The target was an immunoglobulin V-set domain-containing protein.

Target sequence: MGPLSASLLIFWNSPTTAQVTIEAQPTKVSEGKDVLLLVHNLPKNIAGYIWYKGQIMDLQHYITAYTTDTEMILFGPAYSGRETVYSNASLLIQSVTKNDTGSYTIQIIKRGHRTEGVTGHYTLY

Starting nanobody, numbered sequentially along the chain: EVQLVESGGGLVQAGGSLRLSCAASGFTFSDNNFGWYRQAPGKQRVVVASISNSGKAQYPDSVKGRFTISRDNAKNTVYLQMNSLKPEDTAVYYCAKVYLDPSRDPHWGQGTQVTVSS

Folding the sequences together gives this model.
Amino acid sequence: MGPLSASLLIFWNSPTTAQVTIEAQPTKVSEGKDVLLLVHNLPKNIAGYIWYKGQIMDLQHYITAYTTDTEMILFGPAYSGRETVYSNASLLIQSVTKNDTGSYTIQIIKRGHRTEGVTGHYTLY
Amino acid sequence: EVQLVESGGGLVQAGGSLRLSCAASGFTFSDNNFGWYRQAPGKQRVVVASISNSGKAQYPDSVKGRFTISRDNAKNTVYLQMNSLKPEDTAVYYCAKVYLDPSRDPHWGQGTQVTVSS
Repeated sequence: MGPLSASLLIFWNSPTTAQVTIEAQPTKVSEGKDVLLLVHNLPKNIAGYIWYKGQIMDLQHYITAYTTDTEMILFGPAYSGRETVYSNASLLIQSVTKNDTGSYTIQIIKRGHRTEGVTGHYTLY
Repeated sequence: EVQLVESGGGLVQAGGSLRLSCAASGFTFSDNNFGWYRQAPGKQRVVVASISNSGKAQYPDSVKGRFTISRDNAKNTVYLQMNSLKPEDTAVYYCAKVYLDPSRDPHWGQGTQVTVSS
């Protein structure tokens, strides 16, 4: 059983890298429509991106990931079939439902420093 | 040594079916996750199915209902059943042993060609 609240959000250090921010397009999405979560201020030397549903970065919440070297998309247990992660880290959620509302977290994995990461959060209403 | 060998590709008419196989060796098959990927000429390799070590299968909606991934732990083999094939499914199909940590390199097979004619 994972953590029980959003206050258990885990943040990586923000050392020399910029903090990422997430912008939804459209800013407001209607049920049945698509939304794109754009990621800004990406650092250099990225090995991959992991998107999580909610604020907890564990296997249960793992939606999908992108590997930069092999350009692969990976699916996690929370993948619904409607999410697509792109090379620029953005996440497309097609045909949104009420189950898609809530927090989303991106974890950015940098090359050579597996313990270092950068995160961003967004709440879809 | 990790080895993945795909088979079952070929030429098929639109609307037809093919079953791909991926024979695995050199590691503990039942502990590992796998995926089927495809690459059309000049395009990036894209995922069409994944299966976890517990047997949970996942698909993008674009192939859901037409493609089925499965695994047989006794035979160390991963399968991709492809039905209702379309010309746009034409690609080289690769089996991969994958890690959920995107910083770890996958292991790929050599690929098998699937060609869907109109």

All structures and binding outcomes described here were computed rather than measured.

## Round 1: position 102

The starting nanobody, which served as the first reference, received leucine in place of Pro102. This CDR3 proline lay against target Gly48, Ile50, Ala65, Thr67 and Ile109. Engineered into the reference, the substitution was predicted to loosen binding greatly. No reliable complex emerged, suggesting that this largely nonpolar patch suited a compact, rigid ring better than a longer, flexible side chain.

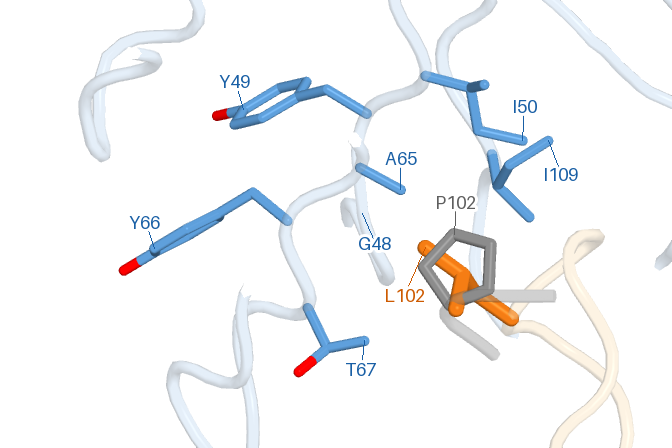
Leucine (orange) in place of Pro102 (gray), with target residues in blue, including Gly48, Ile50, Thr67 and Ile109. Dashes in these pictures mark polar contacts in a single prediction; a bond that most other predictions lack is treated as absent in the text.

## Round 2: positions 99 and 106

Leucine in place of Tyr99 was combined with methionine in place of Pro106. Within CDR3, the tyrosine grazed target Leu74, while the proline rested on target Thr70 and Met72. Taken as a whole, the variant was expected to bind far less tightly than the reference. It could not be placed with confidence. A change in loop shape was plausible, but neither substitution could be singled out.

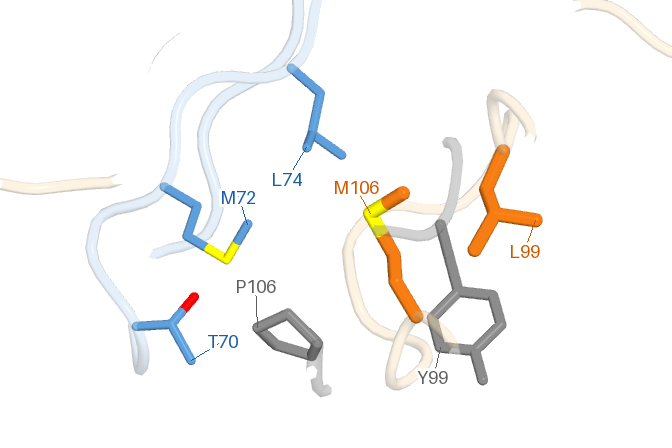
Leucine in place of Tyr99 and methionine in place of Pro106, near target Thr70, Met72 and Leu74.

## Round 3: position 50

Lysine was introduced in place of Ser50, a CDR2 residue in light contact with target Phe75. Of the two designs, the better predicted binder was the reference, by a wide margin. The variant had no dependable binding mode, perhaps because a long, charged side chain could not be accommodated beside the aromatic ring.

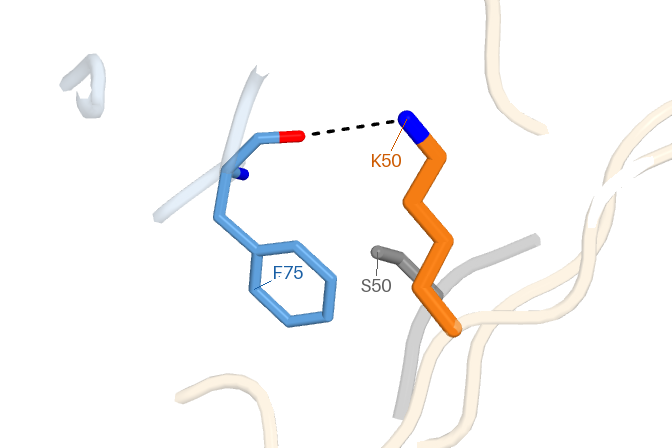
Lysine in place of Ser50, beside target Phe75.

## Round 4: positions 100 and 101

CDR3 received phenylalanine in place of Leu100 and tyrosine in place of Asp101. The leucine lay against target Tyr62 and hydrogen-bonded to it through its own backbone, whereas the aspartate had no steady partner. Predicted binding under these substitutions was severely impaired. The complex was left uncertain; two added aromatic rings may have crowded the interface or distorted the loop.

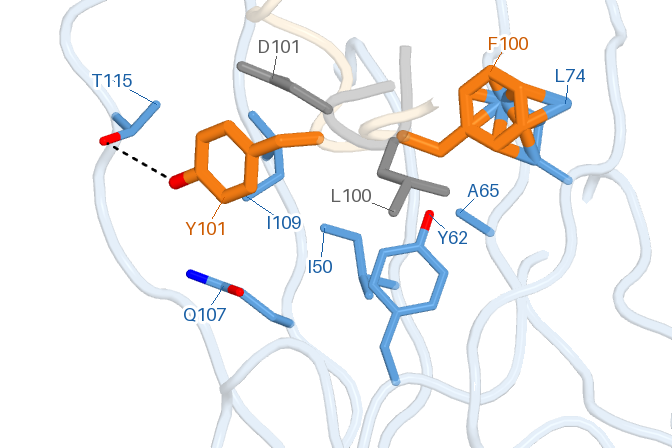
Phenylalanine in place of Leu100 and tyrosine in place of Asp101, near target Ile50, Tyr62, Leu74 and Ile109.

## Round 5: positions 56 and 102

Phenylalanine in place of Lys56 accompanied isoleucine in place of Pro102. The CDR2 lysine hydrogen-bonded to the backbone of target Pro77, and the proline occupied the patch around target Ile50. Modelled binding with this pair worsened.

In a shifted pose, Phe56 met target Tyr79, while Ile102 contacted target Gly48, Tyr49, Ile50, Thr67, Leu74 and Ile109. The new nonpolar contacts apparently failed to compensate for losing the hydrogen bond, the proline's rigidity, or both.

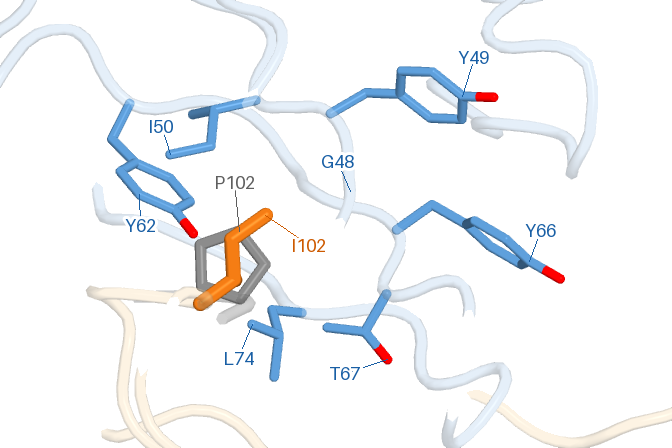
Isoleucine in place of Pro102, among target Gly48, Tyr49, Ile50, Thr67 and Leu74.

## Round 6: position 58

Leucine was tested in place of Gln58, a CDR2 residue that touched target Phe75 and Tyr79 and hydrogen-bonded to the backbone of target Gly76. Built into the reference, the substitution tightened predicted binding, and the variant became the new reference. Leu58 retained only the contact with Phe75. A fully nonpolar partner for that ring was probably worth more than the hydrogen bond.

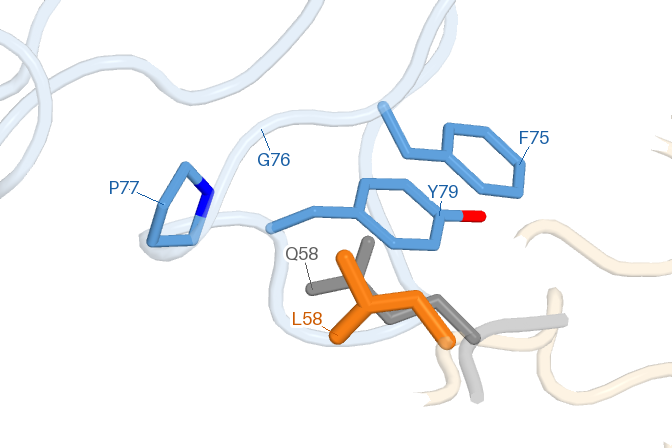
Leucine in place of Gln58, with target Phe75, Gly76, Pro77 and Tyr79.

## Round 7: position 100

Glutamate was placed at position 100 instead of the leucine that rested on target Tyr62. Taken alone, this substitution was expected to leave binding far weaker than in the reference. No credible pose was obtained. Glutamate could in principle have kept the backbone hydrogen bond, so the likelier cost was a charge in nonpolar surroundings.

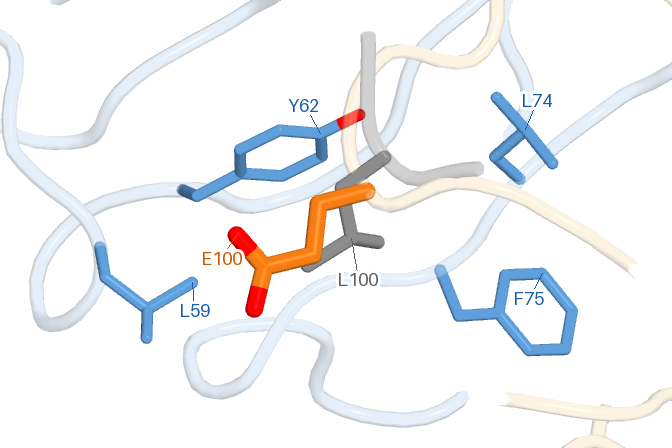
Glutamate in place of Leu100, overlaid on the earlier pose, with target Leu59, Tyr62, Leu74 and Phe75.

## Round 8: positions 59 and 103

Serine in place of Tyr59 was paired with aspartate in place of Ser103. The CDR2 tyrosine skimmed target Phe75, Tyr79 and Gly81, and the CDR3 serine brushed target Ala47 and Ile109. Between variant and reference, the better predicted binder was the variant, and both substitutions were carried forward.

Ser59 made no steady contact, while Asp103 lay against target Ala47 and Arg111 and hydrogen-bonded to the backbone of target Gly112. The pose shifted, bringing binder Asn33, Tyr37 and Val47 onto target Leu74, Thr70 and Met72, respectively. Tyr37 gave up target Met72 and Ile73, and binder Gln44 lost its hydrogen bond to target Glu71. An acid near Arg111 may have helped, although its effect could not be separated from that of Ser59.

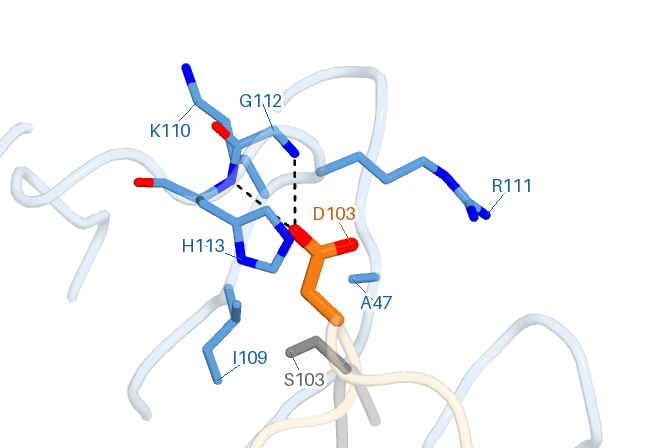
Aspartate in place of Ser103, near target Ala47, Arg111 and Gly112.

## Round 9: positions 54 and 103

Arginine in place of Ser54 came with alanine in place of Asp103. The CDR2 serine hydrogen-bonded to the backbone of target Phe75, and the aspartate engaged target Ala47, Arg111 and Gly112. Computed binding under these substitutions was impaired.

Arg54 found no steady partner, and Ala103 only grazed target Ala47 and Ile109. The pose moved again, returning binder Tyr37 to target Met72 and Ile73. Either lost hydrogen bond could have contributed to the decline.

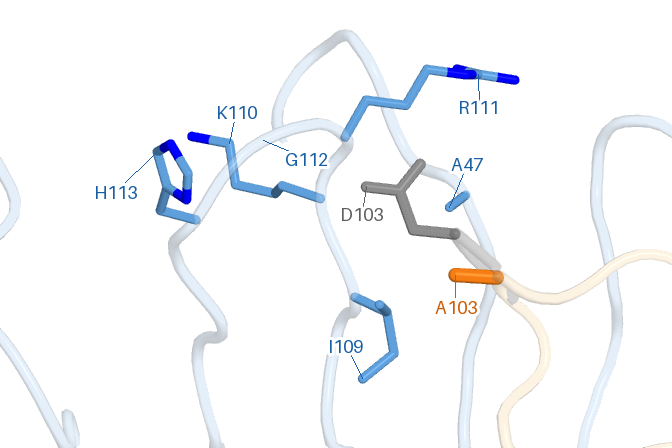
Alanine in place of Asp103, near target Ala47, Ile109, Arg111 and Gly112.

## Round 10: positions 50 and 56

CDR2 received phenylalanine in place of Ser50 and threonine in place of Lys56. In the reference, the serine hydrogen-bonded to the backbone of target Ile73. The lysine lay along target Phe75 and Tyr79 and bonded to the target backbone at Gly76, Pro77 and Tyr79. Predicted binding with this pair worsened sharply. No trustworthy complex resulted, possibly through crowding at position 50, loss of the lysine's reach, or both.

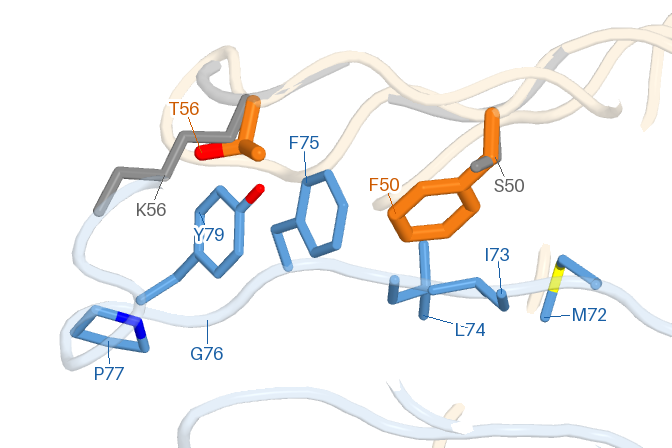
Phenylalanine in place of Ser50 and threonine in place of Lys56, overlaid on the earlier pose, with target Ile73, Phe75, Pro77 and Tyr79.

## Round 11: position 56

Tryptophan was tested in place of Lys56, which both touched the target's aromatic rings and bonded to its backbone. Introduced into the reference, the substitution loosened modelled binding. Trp56 still contacted target Phe75 and Tyr79 but made none of the hydrogen bonds. The lysine's value therefore seemed to lie in its amino group, a good donor to backbone carbonyls.

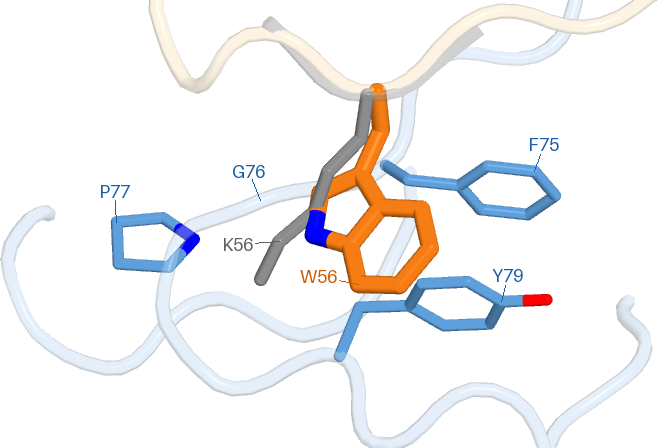
Tryptophan in place of Lys56, with target Phe75, Gly76, Pro77 and Tyr79.

## Round 12: position 52

Leucine was introduced in place of Ser52, a CDR2 residue hydrogen-bonded to the backbone of target Phe75. With this substitution alone, the variant was expected to bind more tightly than the reference, which it replaced.

Leu52 settled against target Pro77, whose ring offered a nonpolar surface. The pose shifted, restoring the contacts of binder Tyr37 with target Met72 and Ile73. A similar rearrangement had accompanied a decline in round 9, so the new leucine contact was the likelier source of the gain.

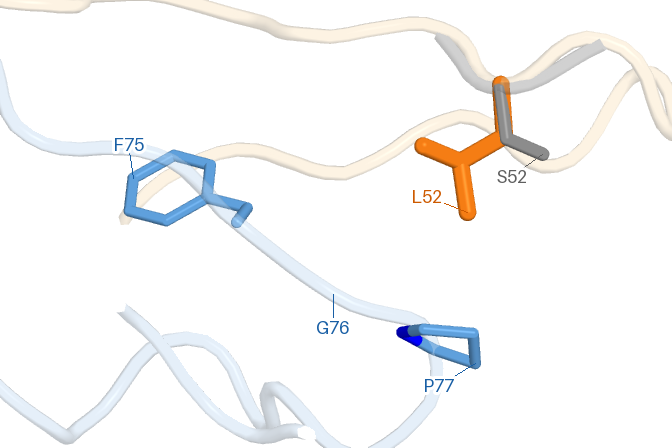
Leucine in place of Ser52, with the previous binder overlaid on the new pose, beside target Phe75, Gly76 and Pro77.

## Round 13: positions 101 and 103

Glutamate in place of Asp101 was combined with leucine in place of Asp103. These aspartates now touched target Phe11 and Ala47, respectively. Of the two designs, the better predicted binder was the reference.

Glu101 had no steady contact, while Leu103 reached target Ala47 and Ile109. Binder Leu58, Pro102 and Pro106 lost target Tyr79, Thr67 and Thr70, respectively, suggesting that the changes disturbed the fit well beyond their own positions.

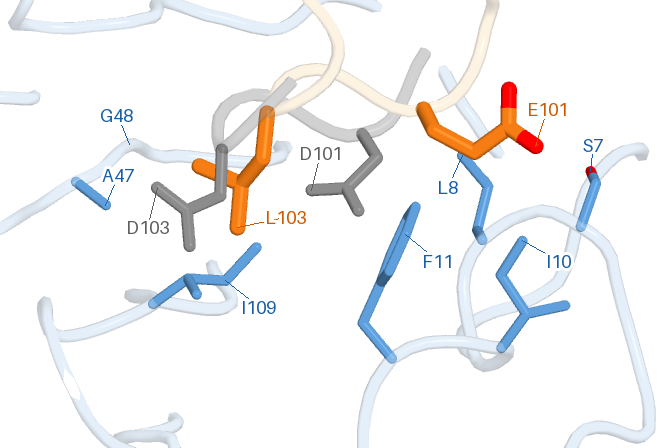
Glutamate in place of Asp101 and leucine in place of Asp103, near target Phe11, Ala47 and Ile109.

## Round 14: positions 33 and 102

Tyrosine in place of Asn33 accompanied asparagine in place of Pro102. The CDR1 asparagine had no steady partner, whereas the proline covered target Gly48, Ile50, Thr67 and Ile109. Predicted binding under these substitutions was greatly impaired.

Tyr33 just reached target Leu59, and Asn102 only skimmed the proline's former patch. Binder Leu58 and Asp103 also lost contacts. A polar amide probably suited that patch poorly, though a cost from the tyrosine could not be excluded.

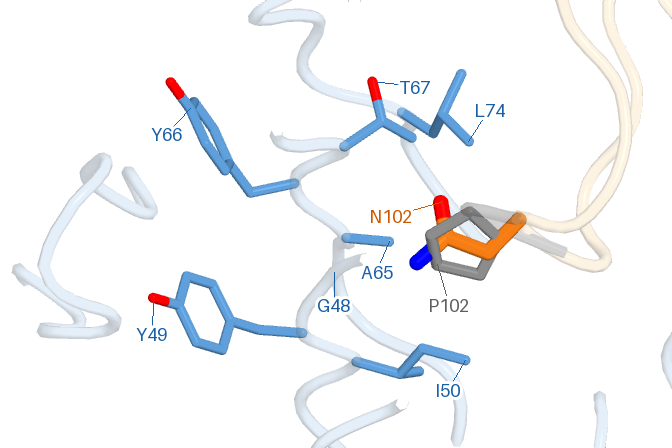
Asparagine in place of Pro102, among target Gly48, Ile50, Ala65 and Thr67.

## Round 15: position 106

Isoleucine was tested in place of Pro106, which rested on target Thr70 and Met72. Computed binding with this substitution held roughly level, and the reference was retained. Ile106 kept only Met72, but binder Gln44 bonded to the backbone of target Glu71, and binder Arg45 and Lys56 met target Met72 and Pro77, respectively. These gains may have offset the loss.

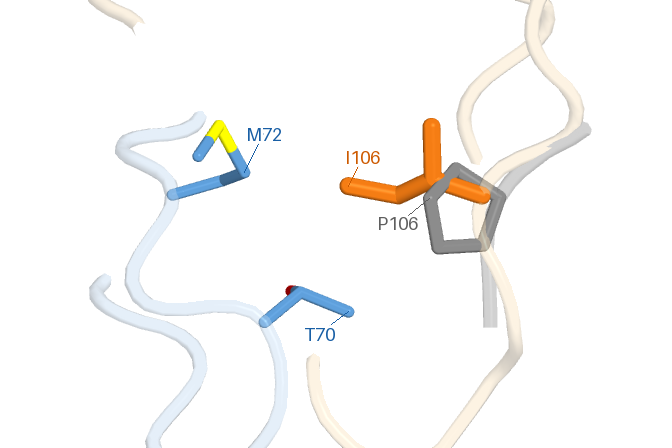
Isoleucine in place of Pro106, beside target Thr70 and Met72.

## Round 16: position 58

Glycine was introduced in place of Leu58, which by now contacted target Phe75, Gly76 and Tyr79. Engineered into the reference, the substitution was predicted to loosen binding. Gly58 scarcely reached Phe75 and Tyr79, although binder Lys56 gained contact with target Pro77. As in round 6, the position appeared to favor a substantial nonpolar side chain.

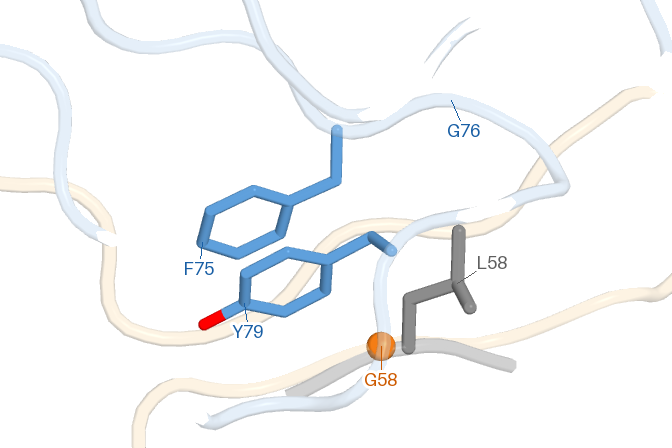
Glycine in place of Leu58, with target Phe75, Gly76 and Tyr79.

## The resulting design

The best design overall was that of round 12, which carried Leu52, Leu58, Ser59 and Asp103. It had a confidently modelled interface and was predicted to bind far better than the start.

Final sequence: EVQLVESGGGLVQAGGSLRLSCAASGFTFSDNNFGWYRQAPGKQRVVVASILNSGKALSPDSVKGRFTISRDNAKNTVYLQMNSLKPEDTAVYYCAKVYLDPDRDPHWGQGTQVTVSS

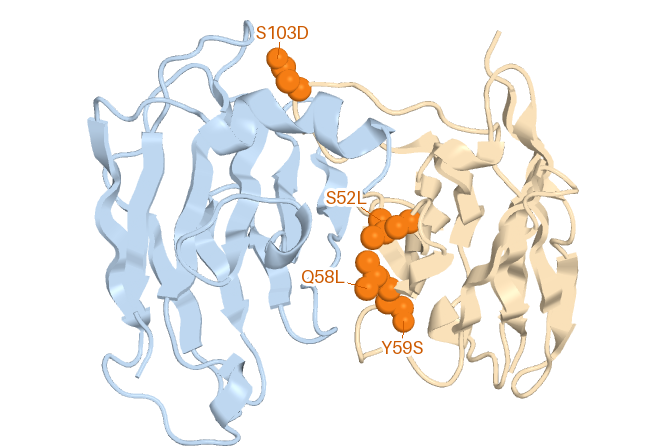
The final complex, with the target pale blue, the binder pale orange and side chains differing from the start as orange spheres.

The predictions favored a binder that covered the target from Met72 to Tyr79 with nonpolar side chains while hydrogen-bonding to its backbone. Framework Tyr37, Val47, Pro60 and Trp108 supplied part of this cover but were never varied. In CDR2, the preferred residues were leucines at 52 and 58, facing target Pro77 and Phe75, a small serine at 50 and a hydrogen-bonding lysine at 56.

In CDR3, the predictions favored Leu100 against target Tyr62 and Pro102 on the patch around target Ile50, while position 106 accepted proline or isoleucine. Asp103 was favored together with Ser59, neither having been tested alone. The clearest changes to avoid were a long, charged side chain at 50 or 100, leucine at 102, tryptophan at 56 and removal of the side chain at 58.